# Fitting a minibinder to CheW

A lone tryptophan stands out at our binding site, among many aliphatic side chains and a scattering of polar ones. It belongs to the target, the chemotaxis protein CheW from Hahellaceae, whose sequence here may cover just one domain.

Target sequence: MRSHESSSAQISCLLLPMKHTDFLLPNTSVAEIIEYSEPTPLPDGPVWLAGHIQWRGQQVPLVQAEAMDGNENNLIREGGRIAVTNGVGEHHQAQPFIAFVTRGLPRLVKVKSEEIAPSENVGENKPGDPVISMYVTFSGEEVIIPDLEYMEQCIYEAVKTA

Starting minibinder, 86 residues: MEEEEELSALSEAVFEHLISLAQKFKQNGNGPDLETVIEFLEELMESKKSRADAYRELIEEYGSPVSTIALDLFFQEEEEEEEEEE

Here is the predicted structure of the unmutated complex.
């Protein structure tokens, strides 16, 4: 029926457990969730750039997203899983994928518009955390929609400089 | 329900952002995506297949590591990781 239908639409997402605040990402952005494996370190790289992993025959940069603000206290010390995401930013030809550490296995969720809203802390954005696109409330929990394209750019710059 | 229209508008804006993000990755991503694997599994479960049968078909279509993780994601309700982080 069409007569005053609110949102019956939904989108499949993953809730990815992180150290501080879980990430919410649409399934289409995630290429694969894999077991943690030790990266090959990048000498002289920032602390949040763990190095590179081998994935499907290619090198993929692995990062600690929450520590990209430069704070080493945000590092996940014992890795659970790795989320490999598709690159869509301006450097996607040279860097088709990026990966980040999660604390564990994500949860699959279906998101409806009435279940999600901007967080009440939106106007009090935490300074210096540039990887956050939005703080949102999903089903009563505060979660983050990360800015994957910003992360792609930061990673590209860091790899180029090291 | 005095603020319903304002909250609804804010919720719609966030939801549309999420949809826009999903569409961008669907249209411009270079590789596989988890949505395709999960959609296949959803179709299998709609046909009332057992978990074992769904596992077998998923392995045949996508191979072992992808299928194992997809099954864990799909059948997990409030599951904690079997391995503790701390």
């Amino acid at each position: 029926m069409r007569s005053h239908e609110s949102s019956s639409a939904q989108i499949s997402c993953l809730l990815l457990p992180m150290k501080h605040t879980d990430f919410l990402l649409p399934n289409t952005s995630v290429a694969e969730i894999i077991e943690y494996s030790e990266p090959t370190p990048l000498p002289d790289g920032p602390v949040w750039l763990a190095g590179h992993i081998q994935w499907r025959g290619q090198q993929v940069p692995l990062v600690q997203a929450e520590a990209m603000d430069g704070n080493e206290n945000n590092l996940i010390r014992e890795g659970g899983r790795i989320a490999v995401t598709n690159g869509v930013g301006e450097h996607h030809q040279a860097q088709p994928f990026i990966a980040f550490v999660t604390r564990g296995l994500p949860r699959l969720v279906k998101v409806k518009s009435e279940e999600i809203a901007p967080s009440e802390n939106v106007g009090e954005n935490k300074p210096g955390d540039p990887v956050i696109s939005m703080y949102v409330t999903f089903s009563g929990e505060e979660v983050i929609i990360p800015d994957l394209e910003y992360m792609e750019q930061c990673i590209y710059e860091a790899v180029k400089t090291a | 329900m005095e603020e319903e229209e304002e909250l609804s508008a804010l919720s719609e804006a966030v939801f549309e952002h999420l949809i826009s993000l999903a569409q961008k990755f669907k249209q411009n991503g270079n590789g596989p995506d988890l949505e395709t694997v999960i959609e296949f599994l959803e179709e299998l479960m709609e046909s009332k297949k057992s978990r074992a049968d769904a596992y077998r078909e998923l392995i045949e279509e996508y191979g072992s590591p992808v299928s194992t993780i997809a099954l864990d994601l799909f059948f997990q309700e409030e599951e904690e990781e079997e391995e503790e982080e701390e």

Every structure we discuss is a model, and every effect on binding is predicted from those models, not measured.

The binder's first helix lies along the target's Ile11, Pro26 and Pro118. The loop that follows passes that tryptophan, Trp55, and the second and fourth helices reach toward Leu108 and Leu105. All substitutions are in the binder, and we compare each mutant with the parent, the best design so far.

## 1. Glu35Asp

The modelled interface improves, and this mutant becomes the parent. In the second helix, aspartate rests against the target's Asn27 and Thr28, as glutamate did. A shorter, less flexible acid may suit this polar spot, though no new contact accounts for the gain.

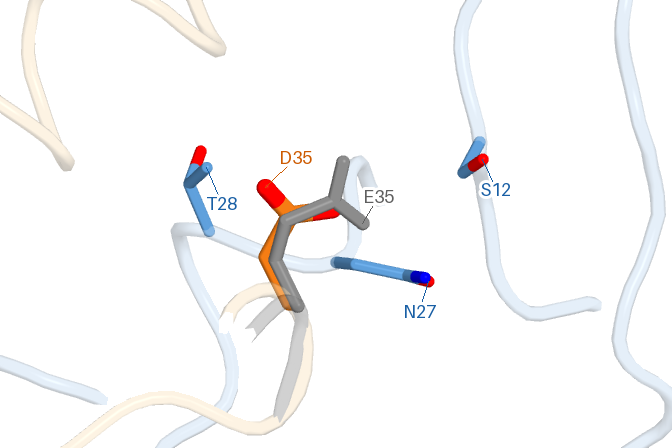
Glu35Asp beside the target's Ser12, Asn27 and Thr28, with the old side chain gray, the new one orange and target residues blue. The close-ups each come from a single predicted structure, whose polar contacts are dashed; some don't hold up in repeat predictions, and the text doesn't count them.

## 2. Asn28Thr/Ile69Glu/Leu73Ile

This mutant scores far below the parent and has no reliable bound pose. The original residues touch the target's Val88, Ile33 and the Leu105–Pro106 pair, respectively. Adding charge and changing branching against these nonpolar partners could be costly, but we cannot separate the effects.

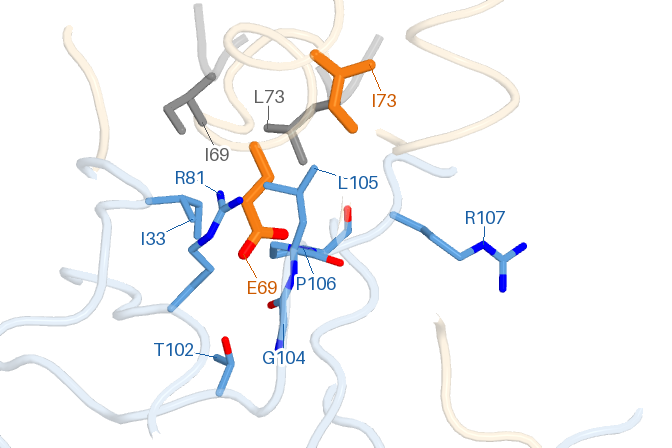
Leu73Ile and Ile69Glu, overlaid on the parent's pose, near the target's Ile33, Leu105 and Pro106.

## 3. Ile19Leu/Gly29Ser/Asp33Asn

Together these score above the parent, and we keep all three. Leucine settles against the target's Ile11, which isoleucine only grazed, and serine makes firmer contact with the target's Asn86 than glycine did. Asparagine stays on the target's Thr28 while removing a charge. Closer packing is a plausible reason, with the credit shared.

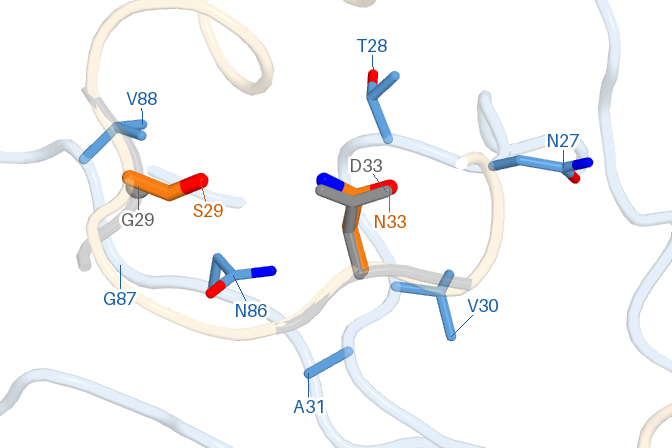
Asp33Asn and Gly29Ser near the target's Thr28, Asn86 and Val88.

## 4. Leu34Phe

The modelled interface deteriorates. Like leucine, phenylalanine contacts the target's Leu14 and Val30 and keeps a backbone hydrogen bond to Val30, and it also reaches the target's Ile33 and Leu108. However, the binder's Ser29 and Pro32 lose their hold on the target's Asn86. The ring may be too bulky to fit without disturbing its surroundings.

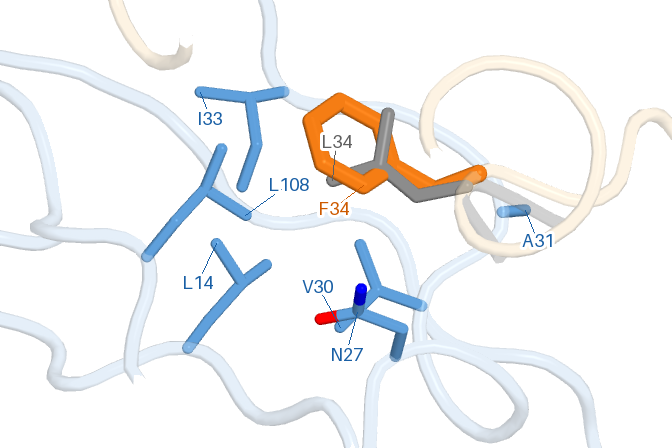
Leu34Phe among the target's Leu14, Val30, Ile33 and Leu108.

## 5. Leu10Phe

This ring scores below the parent too. Leucine, early in the first helix, touches the target's Pro118, and phenylalanine extends to Ala117 and Val136 as well. Meanwhile, the binder's Val14 loses Ala117 and Pro118, so the larger residue seems to gain its contacts at a neighbor's expense.

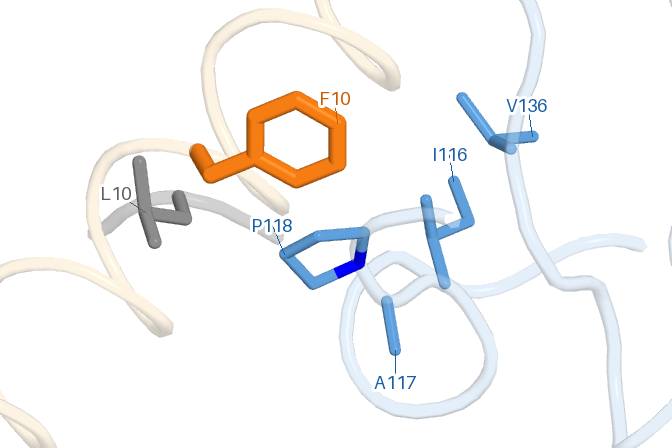
Leu10Phe beside the target's Ala117, Pro118 and Val136.

## 6. Leu18Phe/Ser29Gly/Glu42Arg

Here the modelled interface deteriorates sharply. Phenylalanine keeps the target's Ile11 and Cys13 but trades Val111 for Leu24, Leu25, Pro26 and Ile145. Glycine loosens the contact with the target's Asn86. Arginine abolishes the salt bridge to the target's Lys110 and places like charges near each other, which may outweigh any extra hydrophobic packing.

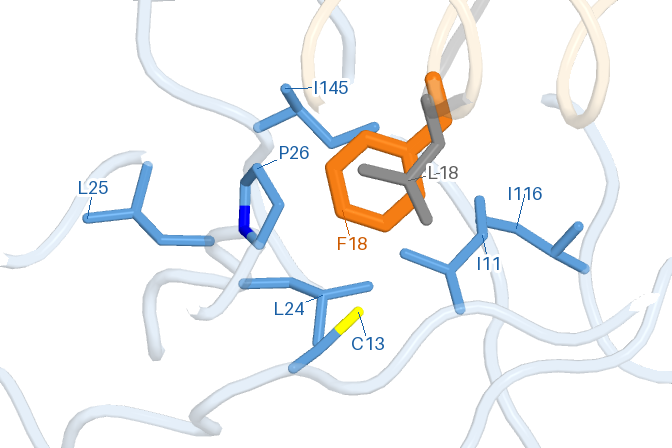
Leu18Phe among the target's Ile11, Cys13, Leu24, Pro26 and Ile145.

## 7. Leu19Thr/Phe25Ser/Ile69Trp

The combination falls below the parent. Threonine scarcely reaches the target's Ile11. Serine hydrogen-bonds to the target's Ser29 but gives up the phenylalanine's contacts with Asn86, Val88 and Leu148. Tryptophan retains the target's Ile33 and adds a hydrogen bond to Glu32. The new polar bonds apparently fail to repay the lost nonpolar packing.

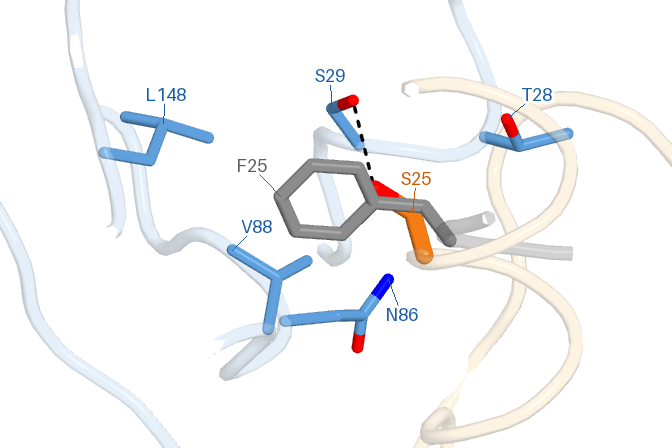
Phe25Ser near the target's Thr28, Ser29, Asn86, Val88 and Leu148.

## 8. Leu21Lys/Ser29Leu

Again we get a score below the parent's. Lysine leaves the target's Pro26, where leucine sat, for Ile145, bringing a charge toward nonpolar surface. In the binder's loop, leucine only brushes the target's Asn86, which serine contacted well despite being smaller. Either change could be responsible.

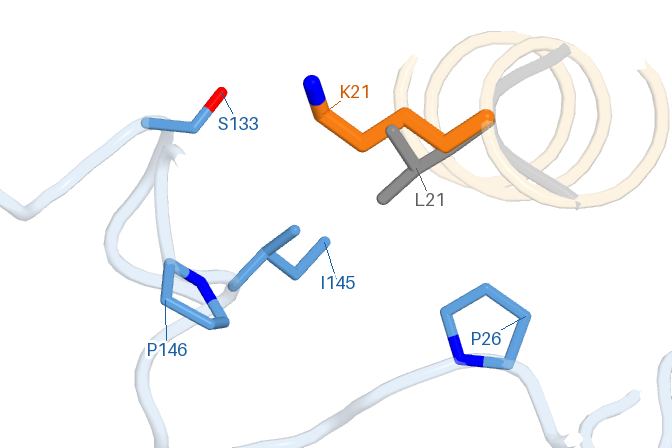
Leu21Lys near the target's Pro26 and Ile145.

## 9. Val14Ile/Leu18Gln/Ile38Ala

The score drops far below the parent's, and no dependable pose emerges. In the parent, Val14 nestles among the target's Ile116, Ala117, Pro118, Met134 and Val136, while Leu18 meets Ile11, Cys13 and Val111, and Ile38 meets Leu108. Enlarging the first, making the second polar and trimming the third could each spoil a hydrophobic fit.

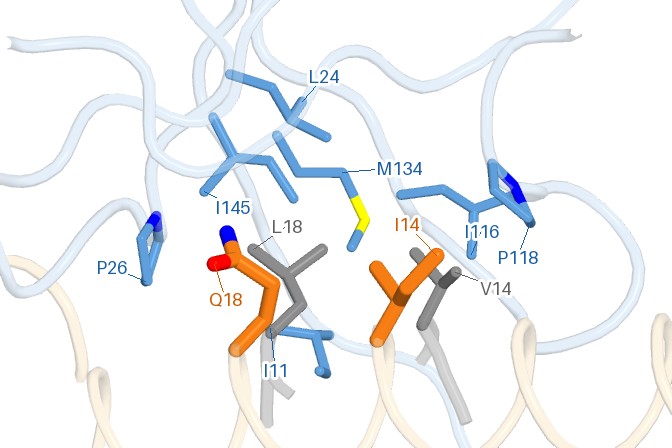
Val14Ile and Leu18Gln near the target's Ile11, Ile116, Pro118 and Met134.

## 10. Lys26Ala/Glu80Trp

With this pair, the modelled interface deteriorates. Alanine touches the target's Thr28 just as lysine did, and neither residue at binder position 80 has a lasting contact with the target. The contacts leave this result unexplained.

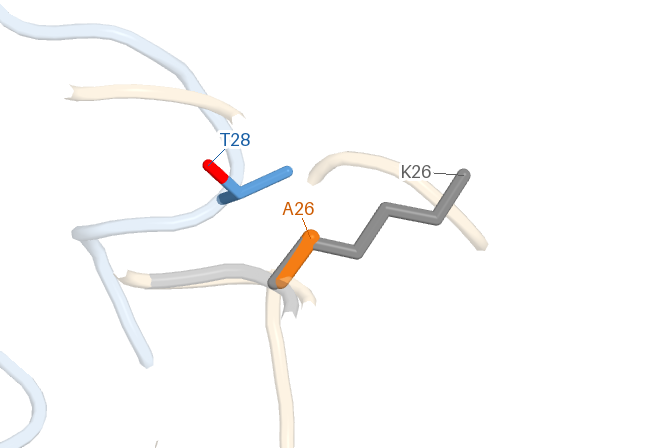
Lys26Ala beside the target's Thr28.

## 11. Pro32Ser/Leu34Phe/Glu80Asp

These substitutions score far below the parent. Proline lies against the target's Trp55, Arg56 and Phe97. Serine loses that packing, though it hydrogen-bonds to Arg56 and preserves the backbone bond to Asn86. Phenylalanine keeps leucine's partners, and position 80 still has no stable contact. Leu34Phe alone was less damaging, so losing a rigid ring against the target's aromatics probably adds to the cost.

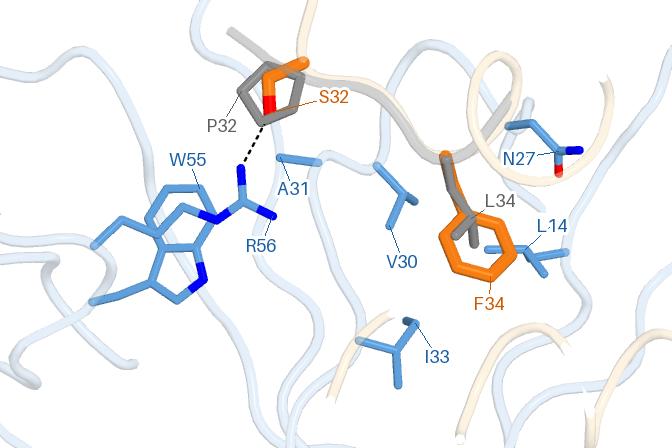
Leu34Phe and Pro32Ser near the target's Leu14, Val30, Trp55 and Arg56.

## 12. Asn28Gln/Leu34Asn/Glu80Tyr

A large deterioration follows, leaving no trustworthy pose. In the parent, Asn28 only skims the target's Gly87 and Val88, and Glu80 has no steady partner. That makes Leu34Asn the likeliest suspect, since it offers a polar amide to the target's hydrophobic Leu14 and Val30.

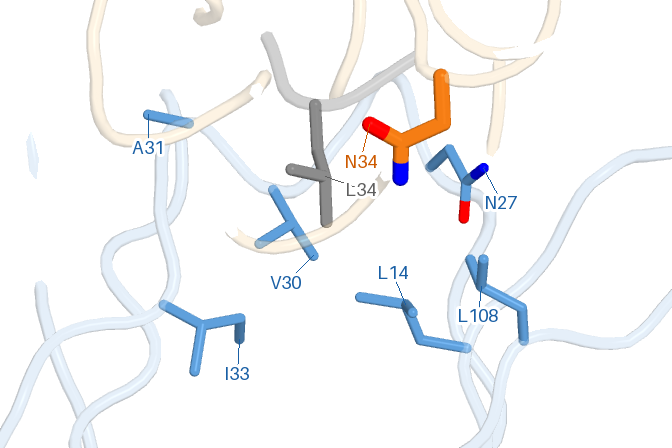
Leu34Asn, overlaid on the parent's pose, near the target's Leu14, Val30 and Leu108.

## 13. Phe15Leu/Leu73Phe/Gln76Arg

This mutant also lands far below the parent. Phe15 spans the target's Ala9 to Ile11 and Val111 to Ser113, whereas leucine retains only Val111 and Ser113. Phenylalanine at binder position 73 exchanges the target's Leu108 for Ile33, and arginine loses glutamine's hydrogen bond to the target's Pro106 backbone. Losing the broad aromatic contact at position 15 may matter most, though we do not see it in isolation.

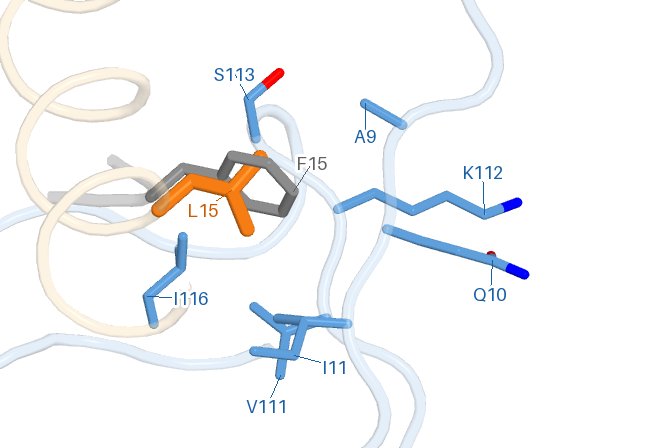
Phe15Leu among the target's Ala9, Gln10, Ile11, Val111, Lys112 and Ser113.

## 14. Ile69Val/Asp72Glu

The modelled interface improves, giving us a new parent. In the fourth helix, valine maintains isoleucine's contact with the target's Ile33. Aspartate only grazed the target's Leu105, but glutamate, one methylene longer, forms a salt bridge with the target's Arg81. That added reach is an attractive explanation, although valine may contribute.

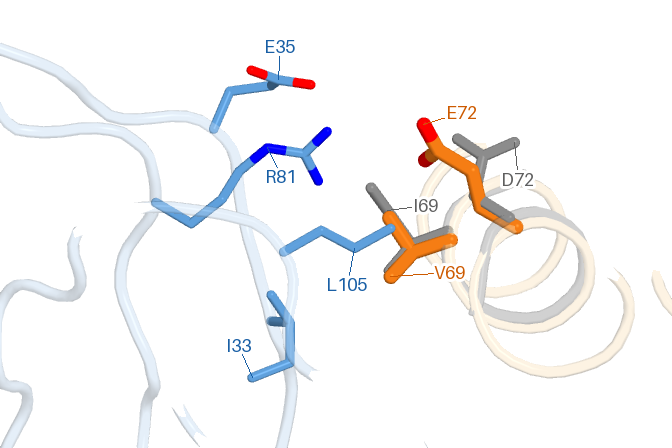
Ile69Val and Asp72Glu near the target's Ile33, Arg81 and Leu105.

## 15. Leu34Phe

On the new parent, this substitution again scores below leucine. Contacts with the target's Leu14 and Val30 persist, as does the backbone hydrogen bond, but the salt bridge between the binder's Glu72 and the target's Arg81 disappears. As in mutant 4, the ring appears to unsettle interactions elsewhere.

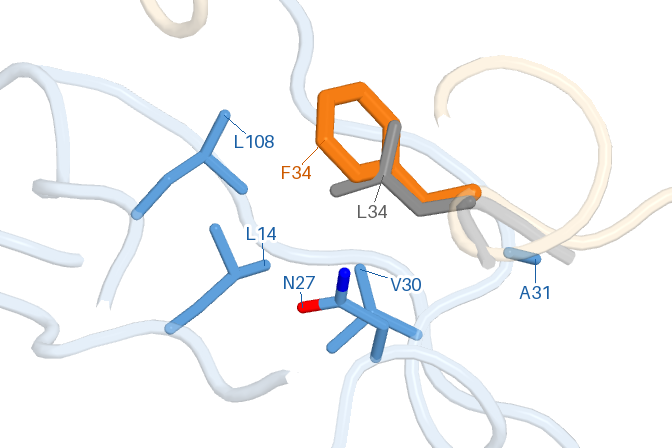
Leu34Phe beside the target's Leu14, Val30 and Leu108.

## 16. Leu21Trp/Asp35Ser/Phe74Leu

The modelled interface deteriorates greatly. Tryptophan abandons the target's Pro26 for Asp147 and Leu148. Serine keeps the target's Asn27 and Thr28, while leucine loses phenylalanine's faint touch on the target's Leu108. The binder's Pro32 also loses the target's Asn86 and Phe97, and its Leu34 loses Leu14, suggesting that the central region has shifted.

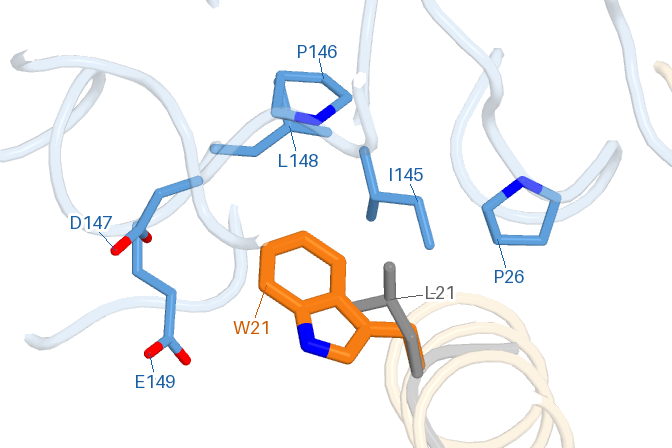
Leu21Trp near the target's Pro26, Asp147 and Leu148.

## What CheW wants from a binder

Our best design is mutant 14, which carries Ile19Leu/Gly29Ser/Asp33Asn/Glu35Asp/Ile69Val/Asp72Glu. It scores far above the starting design, with a confidently predicted interface.

Final sequence: MEEEEELSALSEAVFEHLLSLAQKFKQNSNGPNLDTVIEFLEELMESKKSRADAYRELIEEYGSPVSTVALELFFQEEEEEEEEEE

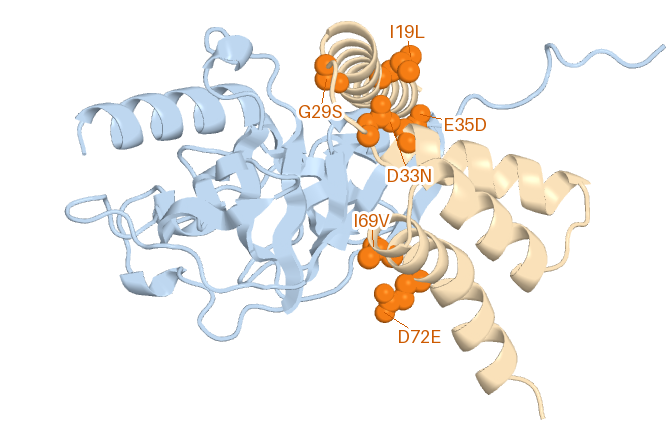
The final complex, with the target pale blue, the binder pale orange and side chains that differ from the start shown as orange spheres.

The predictions favor a closely fitted hydrophobic face on the binder's first helix. Val14 sits by the target's Pro118, Leu18 and Leu19 by Ile11, and Leu21 by Pro26, with the binder's Phe15 and Phe25 providing broad aromatic contacts. Further along, they favor proline at 32 against the target's Trp55, leucine at 34 against Leu14 and Val30, and aliphatic residues at 38, 69 and 73.

At polar spots, the models prefer the binder's small Ser29, Asn33 and Asp35, plus glutamates at 42 and 72 facing the target's Lys110 and Arg81. Much of this rests on substitutions made in groups, so individual preferences remain tentative.

The clearest thing to avoid is phenylalanine at binder position 10 or 34, each of which lowers predicted binding on its own. The grouped results also argue against polar residues on the hydrophobic face and against reversing the charge at 42. On this modelled surface, a side chain that fits alongside its neighbors tends to do better than a larger one that touches more.